# Substitutions in an antibody Fv against an Actinomycetes HTH-like domain-containing protein

Target, an HTH-like domain-containing protein from Actinomycetes: MCRLLGVPRSSYYSWRRWVATETATKARRRELGTHVDRVFTEGRGTYGCRRVAAQLNREGHACSVELVADLMRELGLRAIPLS

Starting Fv (heavy chain H: and light chain L:, each numbered sequentially): VH: DVQLQESGPSLVKPSQTLSLTCSVTGDSGGHLRLSWIRKFPGNRLEYMGFVDYDGDADYNPSLKSRISITRDTSKNQYYLDLNSVTTEDTATYYCANILRGYWGQGTLVTVSA VL: DIVLTQSPATLSVTPGNSVSLSCRASQSIESFLHWYQQKSHESPRLLIKYASILASGIPSRFSGSGSGTDFTLSINSVETEDFGMYFCQQTYENTWTFGGGTKLEIK

Computed backbone of the complex, before any changes:
Amino acid sequence: MCRLLGVPRSSYYSWRRWVATETATKARRRELGTHVDRVFTEGRGTYGCRRVAAQLNREGHACSVELVADLMRELGLRAIPLS
Amino acid sequence: DVQLQESGPSLVKPSQTLSLTCSVTGDSGGHLRLSWIRKFPGNRLEYMGFVDYDGDADYNPSLKSRISITRDTSKNQYYLDLNSVTTEDTATYYCANILRGYWGQGTLVTVSA
Amino acid sequence: DIVLTQSPATLSVTPGNSVSLSCRASQSIESFLHWYQQKSHESPRLLIKYASILASGIPSRFSGSGSGTDFTLSINSVETEDFGMYFCQQTYENTWTFGGGTKLEIK
């Protein structure tokens, strides 16, 4: 719950997240996004966020599965199901 | 499948603002990072900038004083405004999502008095 | 800015022969180099992503190699539909740049 004066409840949470992940985080997200796209391309579009994250961590790009999932959604990368 | 199409004037006078629209159709899976690229006479390509999925834009430093890239998510349209054009801005203009390989057909804009 | 220098500017080839096109970066761009083909009156067509990964729908006679600063696009057994312009492009940093292009023309 958020009671900050003059800030709508949903706007407060978005604002706090943005402040906590400021300019350095934005630059890092863009850099990481290029690696996400590369790994996804190397997997021929079949890698889900867990596999992409695992590969990035092996390469030394520290990232959570959740962050990679967000980046994949933002980039429009959707894994082709293996059936 | 995603399709991009540029539209706008084909002739602009010097000192005016060049304004183009990129219309996106098909299933894009959400908002695109949309870039504008231009090709000069003589086949030189120049990356102009992009607008990201969250509405944030980033521009080629050579253009940053005169360029604006924006979007209208309700219309699935993206816009290029280039201020104070000269004849050096005569080019074919493309909208594209470079990472996913989607390009519009391009539109020739001539800057002439 | 990262400058991409393509050579040769023009390459004349007889269909059926193989060719290689060069792209050199002014600094290391790792593998963040992409190749495009553009024929007259057409939009650029993505051929190769990340130096060596063939884009969807691109014939296997196209291949790419290199990393760091020196990159090569190879076309094995050139076909008549392959004539046109070829551009390299980098995404290593936010100010993306293109090479000056190589024109592939019939000999």

All structures and binding outcomes described here were computed rather than measured.

Mutant 1. The substitution H:H31F, in CDR-H1, left predicted binding about unchanged. Histidine and phenylalanine both only grazed target Glu74, so the more hydrophobic ring found nothing new to cover. The starting design was retained.

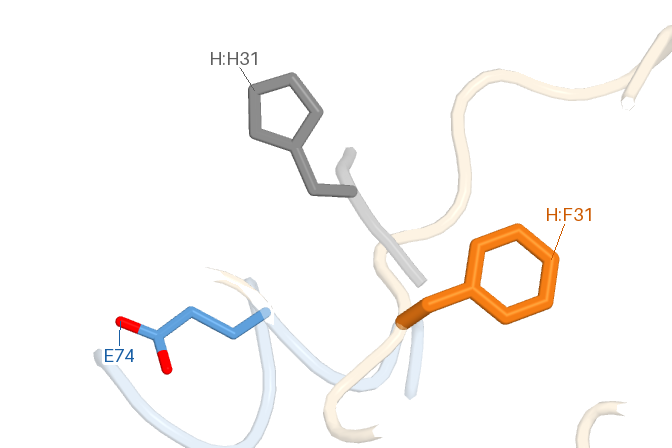
H:H31F beside target Glu74, with the old binder overlaid on the new pose, the old side chain in gray, the new one in orange and target residues in blue. In every panel, a dashed line is a polar contact in that particular model; some don't hold up in repeat predictions, and the text doesn't count them.

Mutant 2. Combining L:Y50Q in CDR-L2 with L:T91N in CDR-L3 was predicted to weaken binding greatly. L:Tyr50 had packed against target Asp37, Arg38 and Thr41, with hydrogen bonds to Asp37 and the Arg38 backbone, whereas L:Thr91 had only brushed target Thr34. The mutant could not be placed reliably on the target. Glutamine can form hydrogen bonds but lacks a broad ring, making the tyrosine the likelier loss, although the two substitutions were not separated.

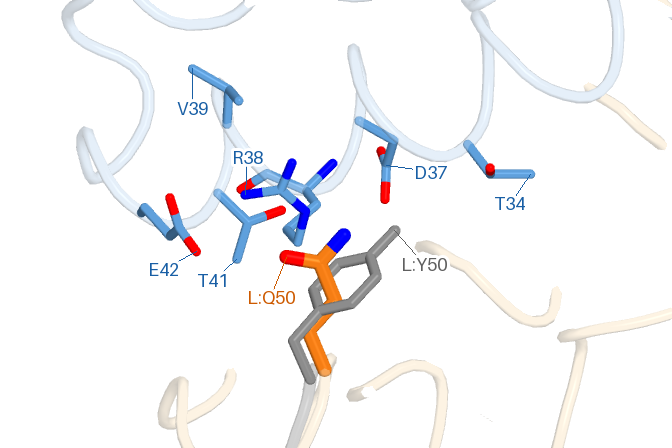
L:Y50Q overlaid on the earlier design's pose, near target Asp37, Arg38 and Thr41.

Mutant 3. With H:D27Q in CDR-H1 and L:I53N in CDR-L2, the Fv performed about as well in silico as the starting design, which was kept. Heavy position 27 lost a faint contact with target Arg78. L:Ile53 had rested on target Thr41 and Glu42, while asparagine reached only Thr41, and L:Tyr50 lost its hydrogen bond to the Arg38 backbone. These contacts appeared dispensable in this combination.

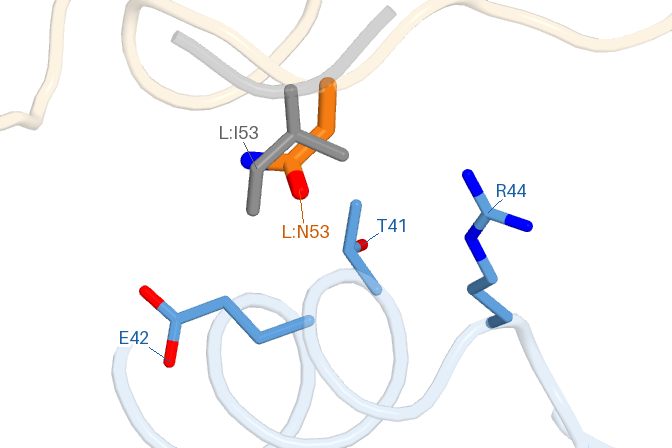
L:I53N with target Thr41, Glu42 and Arg44.

Mutant 4. The pair H:R100Y (CDR-H3) and L:F32T (CDR-L1) gave a poorer predicted binder. H:Arg100 had lain against target Gly76 in a loop, and L:Phe32 had covered the helical residues Thr34, His35 and Arg38. No dependable pose emerged for the mutant. Threonine is probably too small to span the patch covered by phenylalanine, but the loss of the flexible arginine may also have contributed.

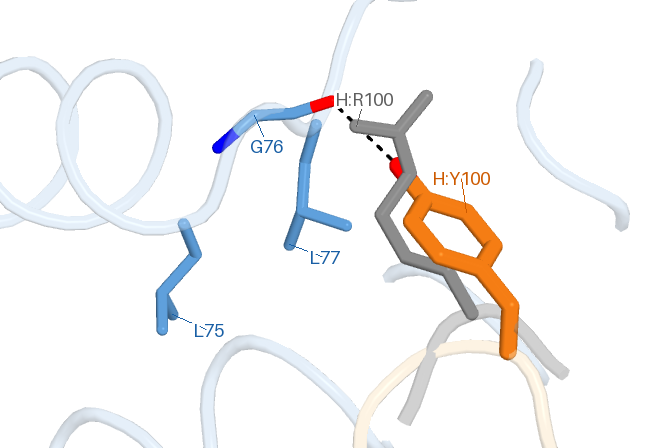
H:R100Y with target Leu75, Gly76 and Leu77.

Mutant 5. On its own, L:F32Y was predicted to strengthen binding, and it became the best design so far. Tyrosine preserved the packing on target Thr34, His35 and Arg38 and added hydrogen bonds to His35 and Arg38. Elsewhere, H:His31 settled against target Glu74 and H:Asp58 lost its salt bridge to target Arg30. The added hydroxyl likely explained the gain, since it offered these polar residues a partner without sacrificing the ring.

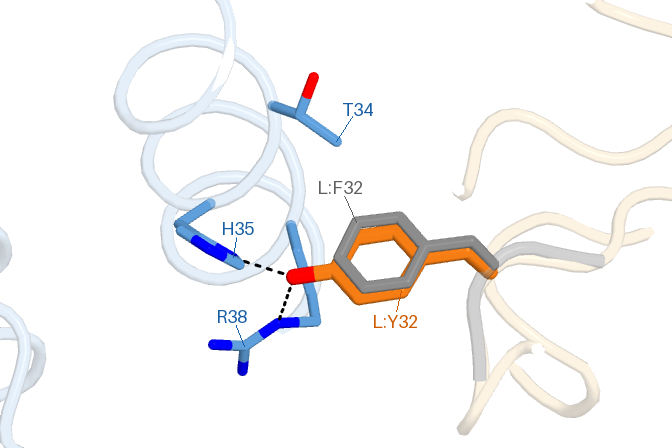
L:F32Y with target Thr34, His35 and Arg38.

Mutant 6. H:H31F, now on the L:Tyr32 background, had no appreciable effect on expected affinity and was not adopted. The histidine had packed on target Glu74, and the phenylalanine packed on neighboring Arg73 instead. One contact seemed simply to replace another.

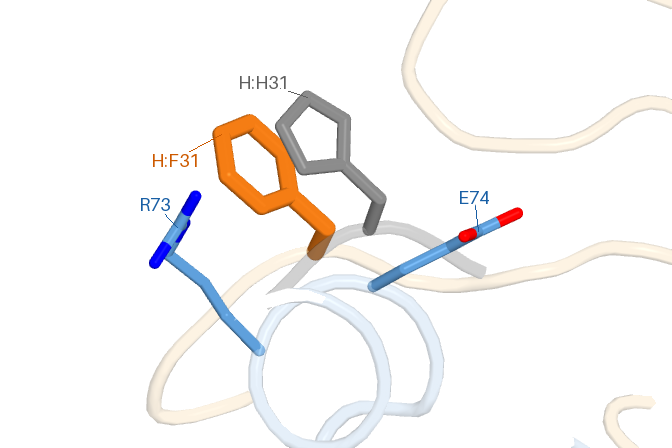
H:H31F with target Arg73 and Glu74.

Mutant 7. The CDR-H2 substitution H:Y53F matched the best design so far in silico without displacing it. Both rings packed on target Glu74, and H:Asp54 gained a salt bridge to target Lys26. Unlike the hydroxyl at light position 32, this one appeared to add little, although the new salt bridge could have masked a small cost of removing it.

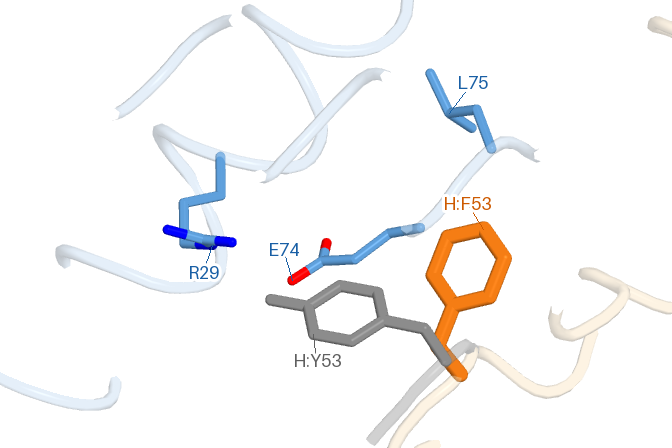
H:Y53F with target Arg29, Glu74 and Leu75.

Mutant 8. Together, H:R100L and L:Y32W were expected to reduce affinity. Arginine and leucine both made only glancing contact around target Leu75 and Leu77. Tryptophan still covered target Thr34, His35 and Arg38, but the hydrogen bonds to His35 and Arg38 disappeared. This fitted the idea that the tyrosine hydroxyl mattered more than extra ring area, though a cost from the leucine could not be excluded.

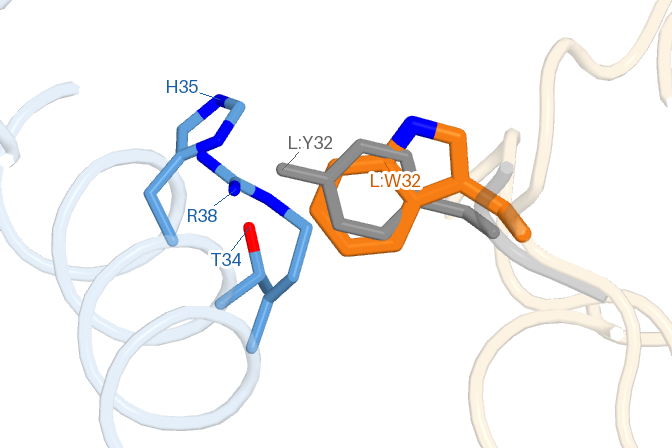
L:Y32W with target Thr34, His35 and Arg38.

Mutant 9. H:D56W, in CDR-H2, underperformed the best design so far in silico. The aspartate had formed salt bridges with target Lys26 and Arg30, one helical turn apart. Tryptophan only packed on Arg30, and H:Arg33 now sat close to that same positive side chain. Aromatic packing apparently could not make up for removing a negative charge from this basic patch.

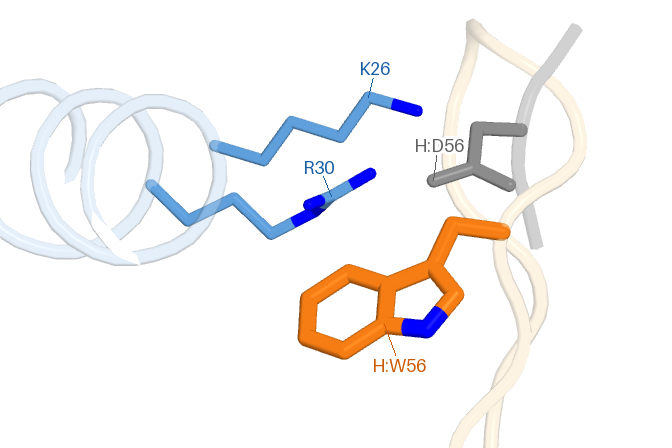
H:D56W with target Lys26 and Arg30.

Mutant 10. An Fv carrying H:D58K in CDR-H2 and L:Y50M was a much poorer predicted binder. H:Asp58 had been at the fringe of target Arg30, while L:Tyr50 had hydrogen-bonded to target Asp37 and packed on Asp37, Arg38 and Thr41. The mutant's position on the target was too uncertain to assign contacts. Methionine lacks both ring and hydroxyl, and lysine could be repelled by Arg30, so either may have been costly. As in mutant 2, the large drop accompanied removal of L:Tyr50.

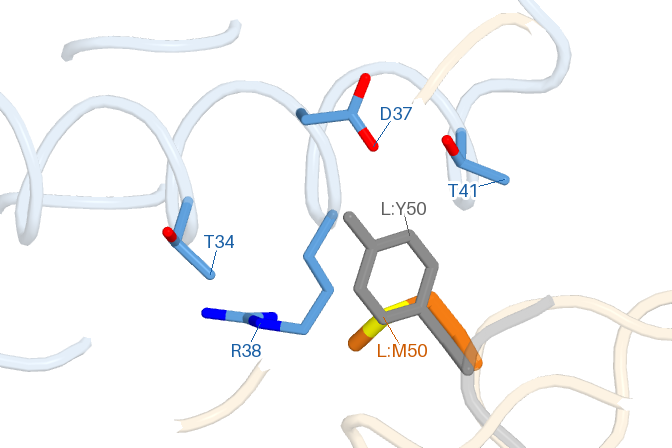
L:Y50M overlaid on the earlier design's pose, with target Thr34, Asp37, Arg38 and Thr41.

Mutant 11. H:L32G in CDR-H1 plus L:S31K in CDR-L1 was expected to enhance affinity, and both were carried forward in the new best design so far. Heavy position 32 only skimmed target Glu74 before and after, and light position 31 went from brushing target Arg38 to having no consistent contact. The main gain was at H:Arg33, which packed on target Arg30 and hydrogen-bonded to its backbone and to Thr34. Meanwhile, H:His31 lost its packing on Glu74 and H:Asp56 its salt bridge to Arg30. Glycine may have freed the loop to seat the adjacent arginine, but neither substitution was tested alone.

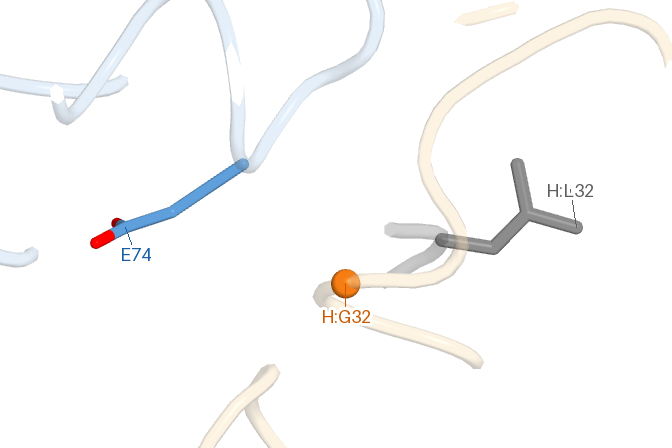
H:L32G with target Glu74.

Mutant 12. Two CDR-H2 substitutions, H:Y53S and H:D58V, jointly outperformed mutant 11 in silico and gave the next best design so far. H:Tyr53 had packed on target Arg29 and Glu74 and hydrogen-bonded to Arg29. Serine gave up Arg29 but kept the Glu74 packing and added a hydrogen bond there. Valine packed on target Arg30, which the aspartate had scarcely reached. A short hydroxyl side chain plausibly suited the glutamate, and valine the aliphatic part of the arginine, though their separate contributions were unknown.

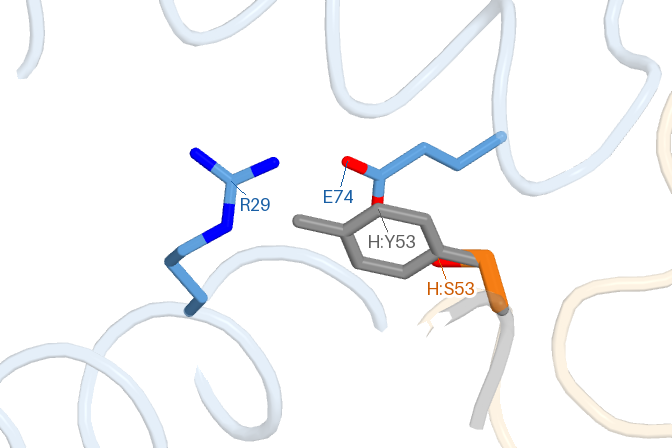
H:Y53S with target Arg29 and Glu74.

Mutant 13. L:I53T combined with L:T95P in CDR-L3 was predicted to weaken binding. Threonine kept the isoleucine's contact with target Thr41 but not Glu42, and L:Tyr50 lost its hydrogen bond to the Arg38 backbone. Light position 95 had no regular target contact in either form. Because similar losses were tolerated in mutant 3, they did not readily explain this result. Proline may have distorted its loop, or a new close approach of H:Asp52 to the like-charged target Glu74 may have been unfavorable.

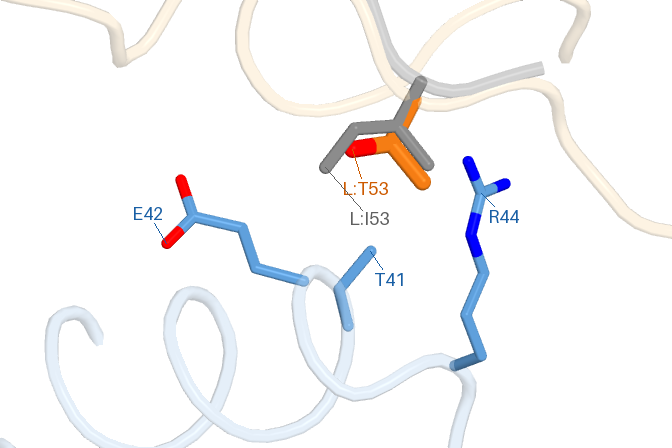
L:I53T with target Thr41, Glu42 and Arg44.

Mutant 14. H:D56Y underperformed mutant 12 by a wide margin in silico. The salt bridge to target Lys26 gave way to tyrosine packing on target Arg30, and H:Val58 lost its own contact with that arginine. As with tryptophan in mutant 9, a neutral ring seemed a poor replacement for the carboxylate. Displacing the valine contact may have added to the cost.

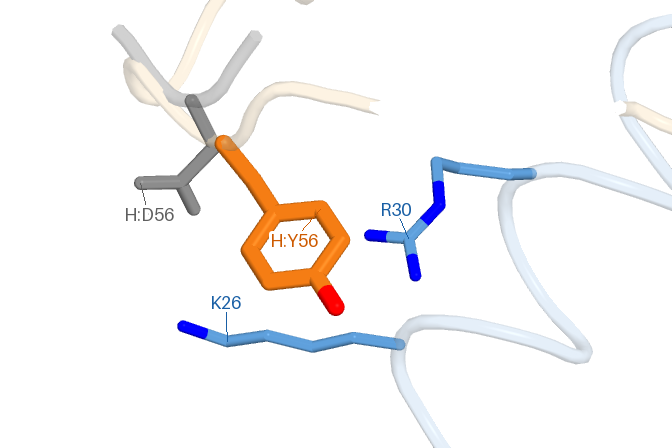
H:D56Y with target Lys26 and Arg30.

Mutant 15. Expected affinity fell with the CDR-H1 and CDR-L1 pair H:R33L and L:E30S. H:Arg33 had packed on target Arg30 and Leu75 and hydrogen-bonded to the Arg30 backbone and Thr34. Leucine, shorter and nonpolar, maintained none of these contacts, and a new salt bridge from H:Asp52 to target Lys26 did not appear to compensate. Neither residue at light position 30 engaged the target steadily, so the arginine was the more probable loss.

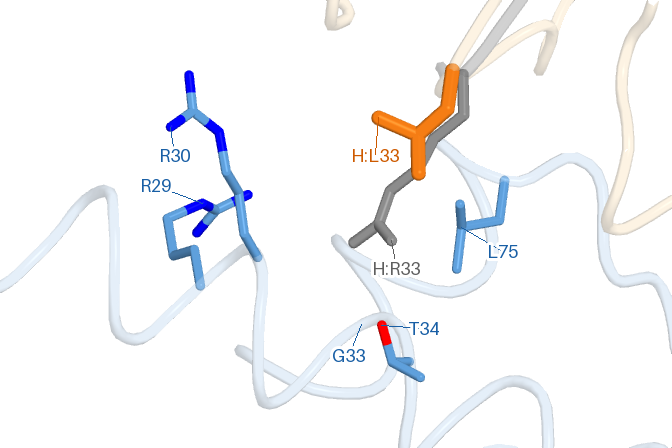
H:R33L with target Arg30, Thr34 and Leu75.

Mutant 16. H:H31F, introduced into mutant 12, yielded a poorer predicted binder. Both side chains only grazed target Glu74, but H:Arg33 lost its hydrogen bond to target Thr34 and its packing on Leu75, while H:Asp52 gained a salt bridge to target Lys26. The substitution had been neutral in mutants 1 and 6, before H:Arg33 made those contacts. It may therefore have become costly only once there was a well-seated arginine nearby to disturb.

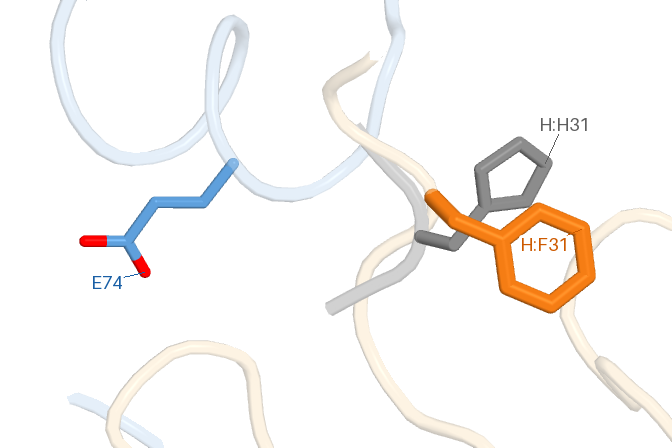
H:H31F with target Glu74.

Mutant 12 was the best design overall, carrying H:L32G, H:Y53S, H:D58V, L:S31K and L:F32Y. It was a far better predicted binder than the starting Fv, although confidence in its modelled interface was only moderate.

Final sequence: VH: DVQLQESGPSLVKPSQTLSLTCSVTGDSGGHGRLSWIRKFPGNRLEYMGFVDSDGDAVYNPSLKSRISITRDTSKNQYYLDLNSVTTEDTATYYCANILRGYWGQGTLVTVSA VL: DIVLTQSPATLSVTPGNSVSLSCRASQSIEKYLHWYQQKSHESPRLLIKYASILASGIPSRFSGSGSGTDFTLSINSVETEDFGMYFCQQTYENTWTFGGGTKLEIK

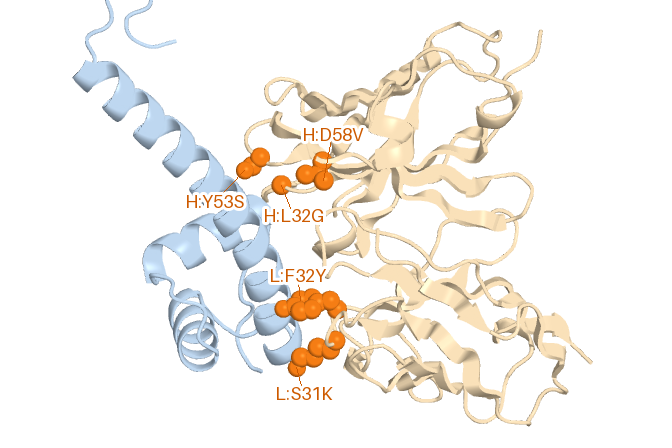
The whole final complex, with the target in pale blue, the binder in pale orange and the side chains that differ from the start as orange spheres.

On the target's helical stretch from Thr34 to Glu42, the predictions favored aromatic side chains that also form hydrogen bonds: L:Tyr32 against Thr34, His35 and Arg38, and L:Tyr50 against Asp37, Arg38 and Thr41. In the final model, the framework residue L:Lys49, which was never varied, formed a salt bridge with Asp37, and L:Ile53 covered Thr41 and Glu42. That model also paired L:Lys31 with Glu42, though close to the like-charged Arg38.

At target Lys26 and Arg30, the predictions favored a negative charge at H:Asp56, accompanied in the final model by a salt bridge from H:Asp52 to Arg30 and by compact packing from H:Val58. They also favored a long hydrogen-bond donor, H:Arg33, reaching Thr34 and the Arg30 backbone. Small residues accompanied the gains near target Glu74, where the H:Gly32 backbone and H:Ser53 both formed hydrogen bonds in the final model, while H:Arg100 held the Gly76 loop.

The predictions argued most directly against aromatic residues at heavy position 56 and, once H:Arg33 was seated, against phenylalanine at heavy position 31. On the weaker evidence of paired substitutions, they also disfavored replacing L:Tyr50, L:Tyr32, H:Arg33 or H:Arg100.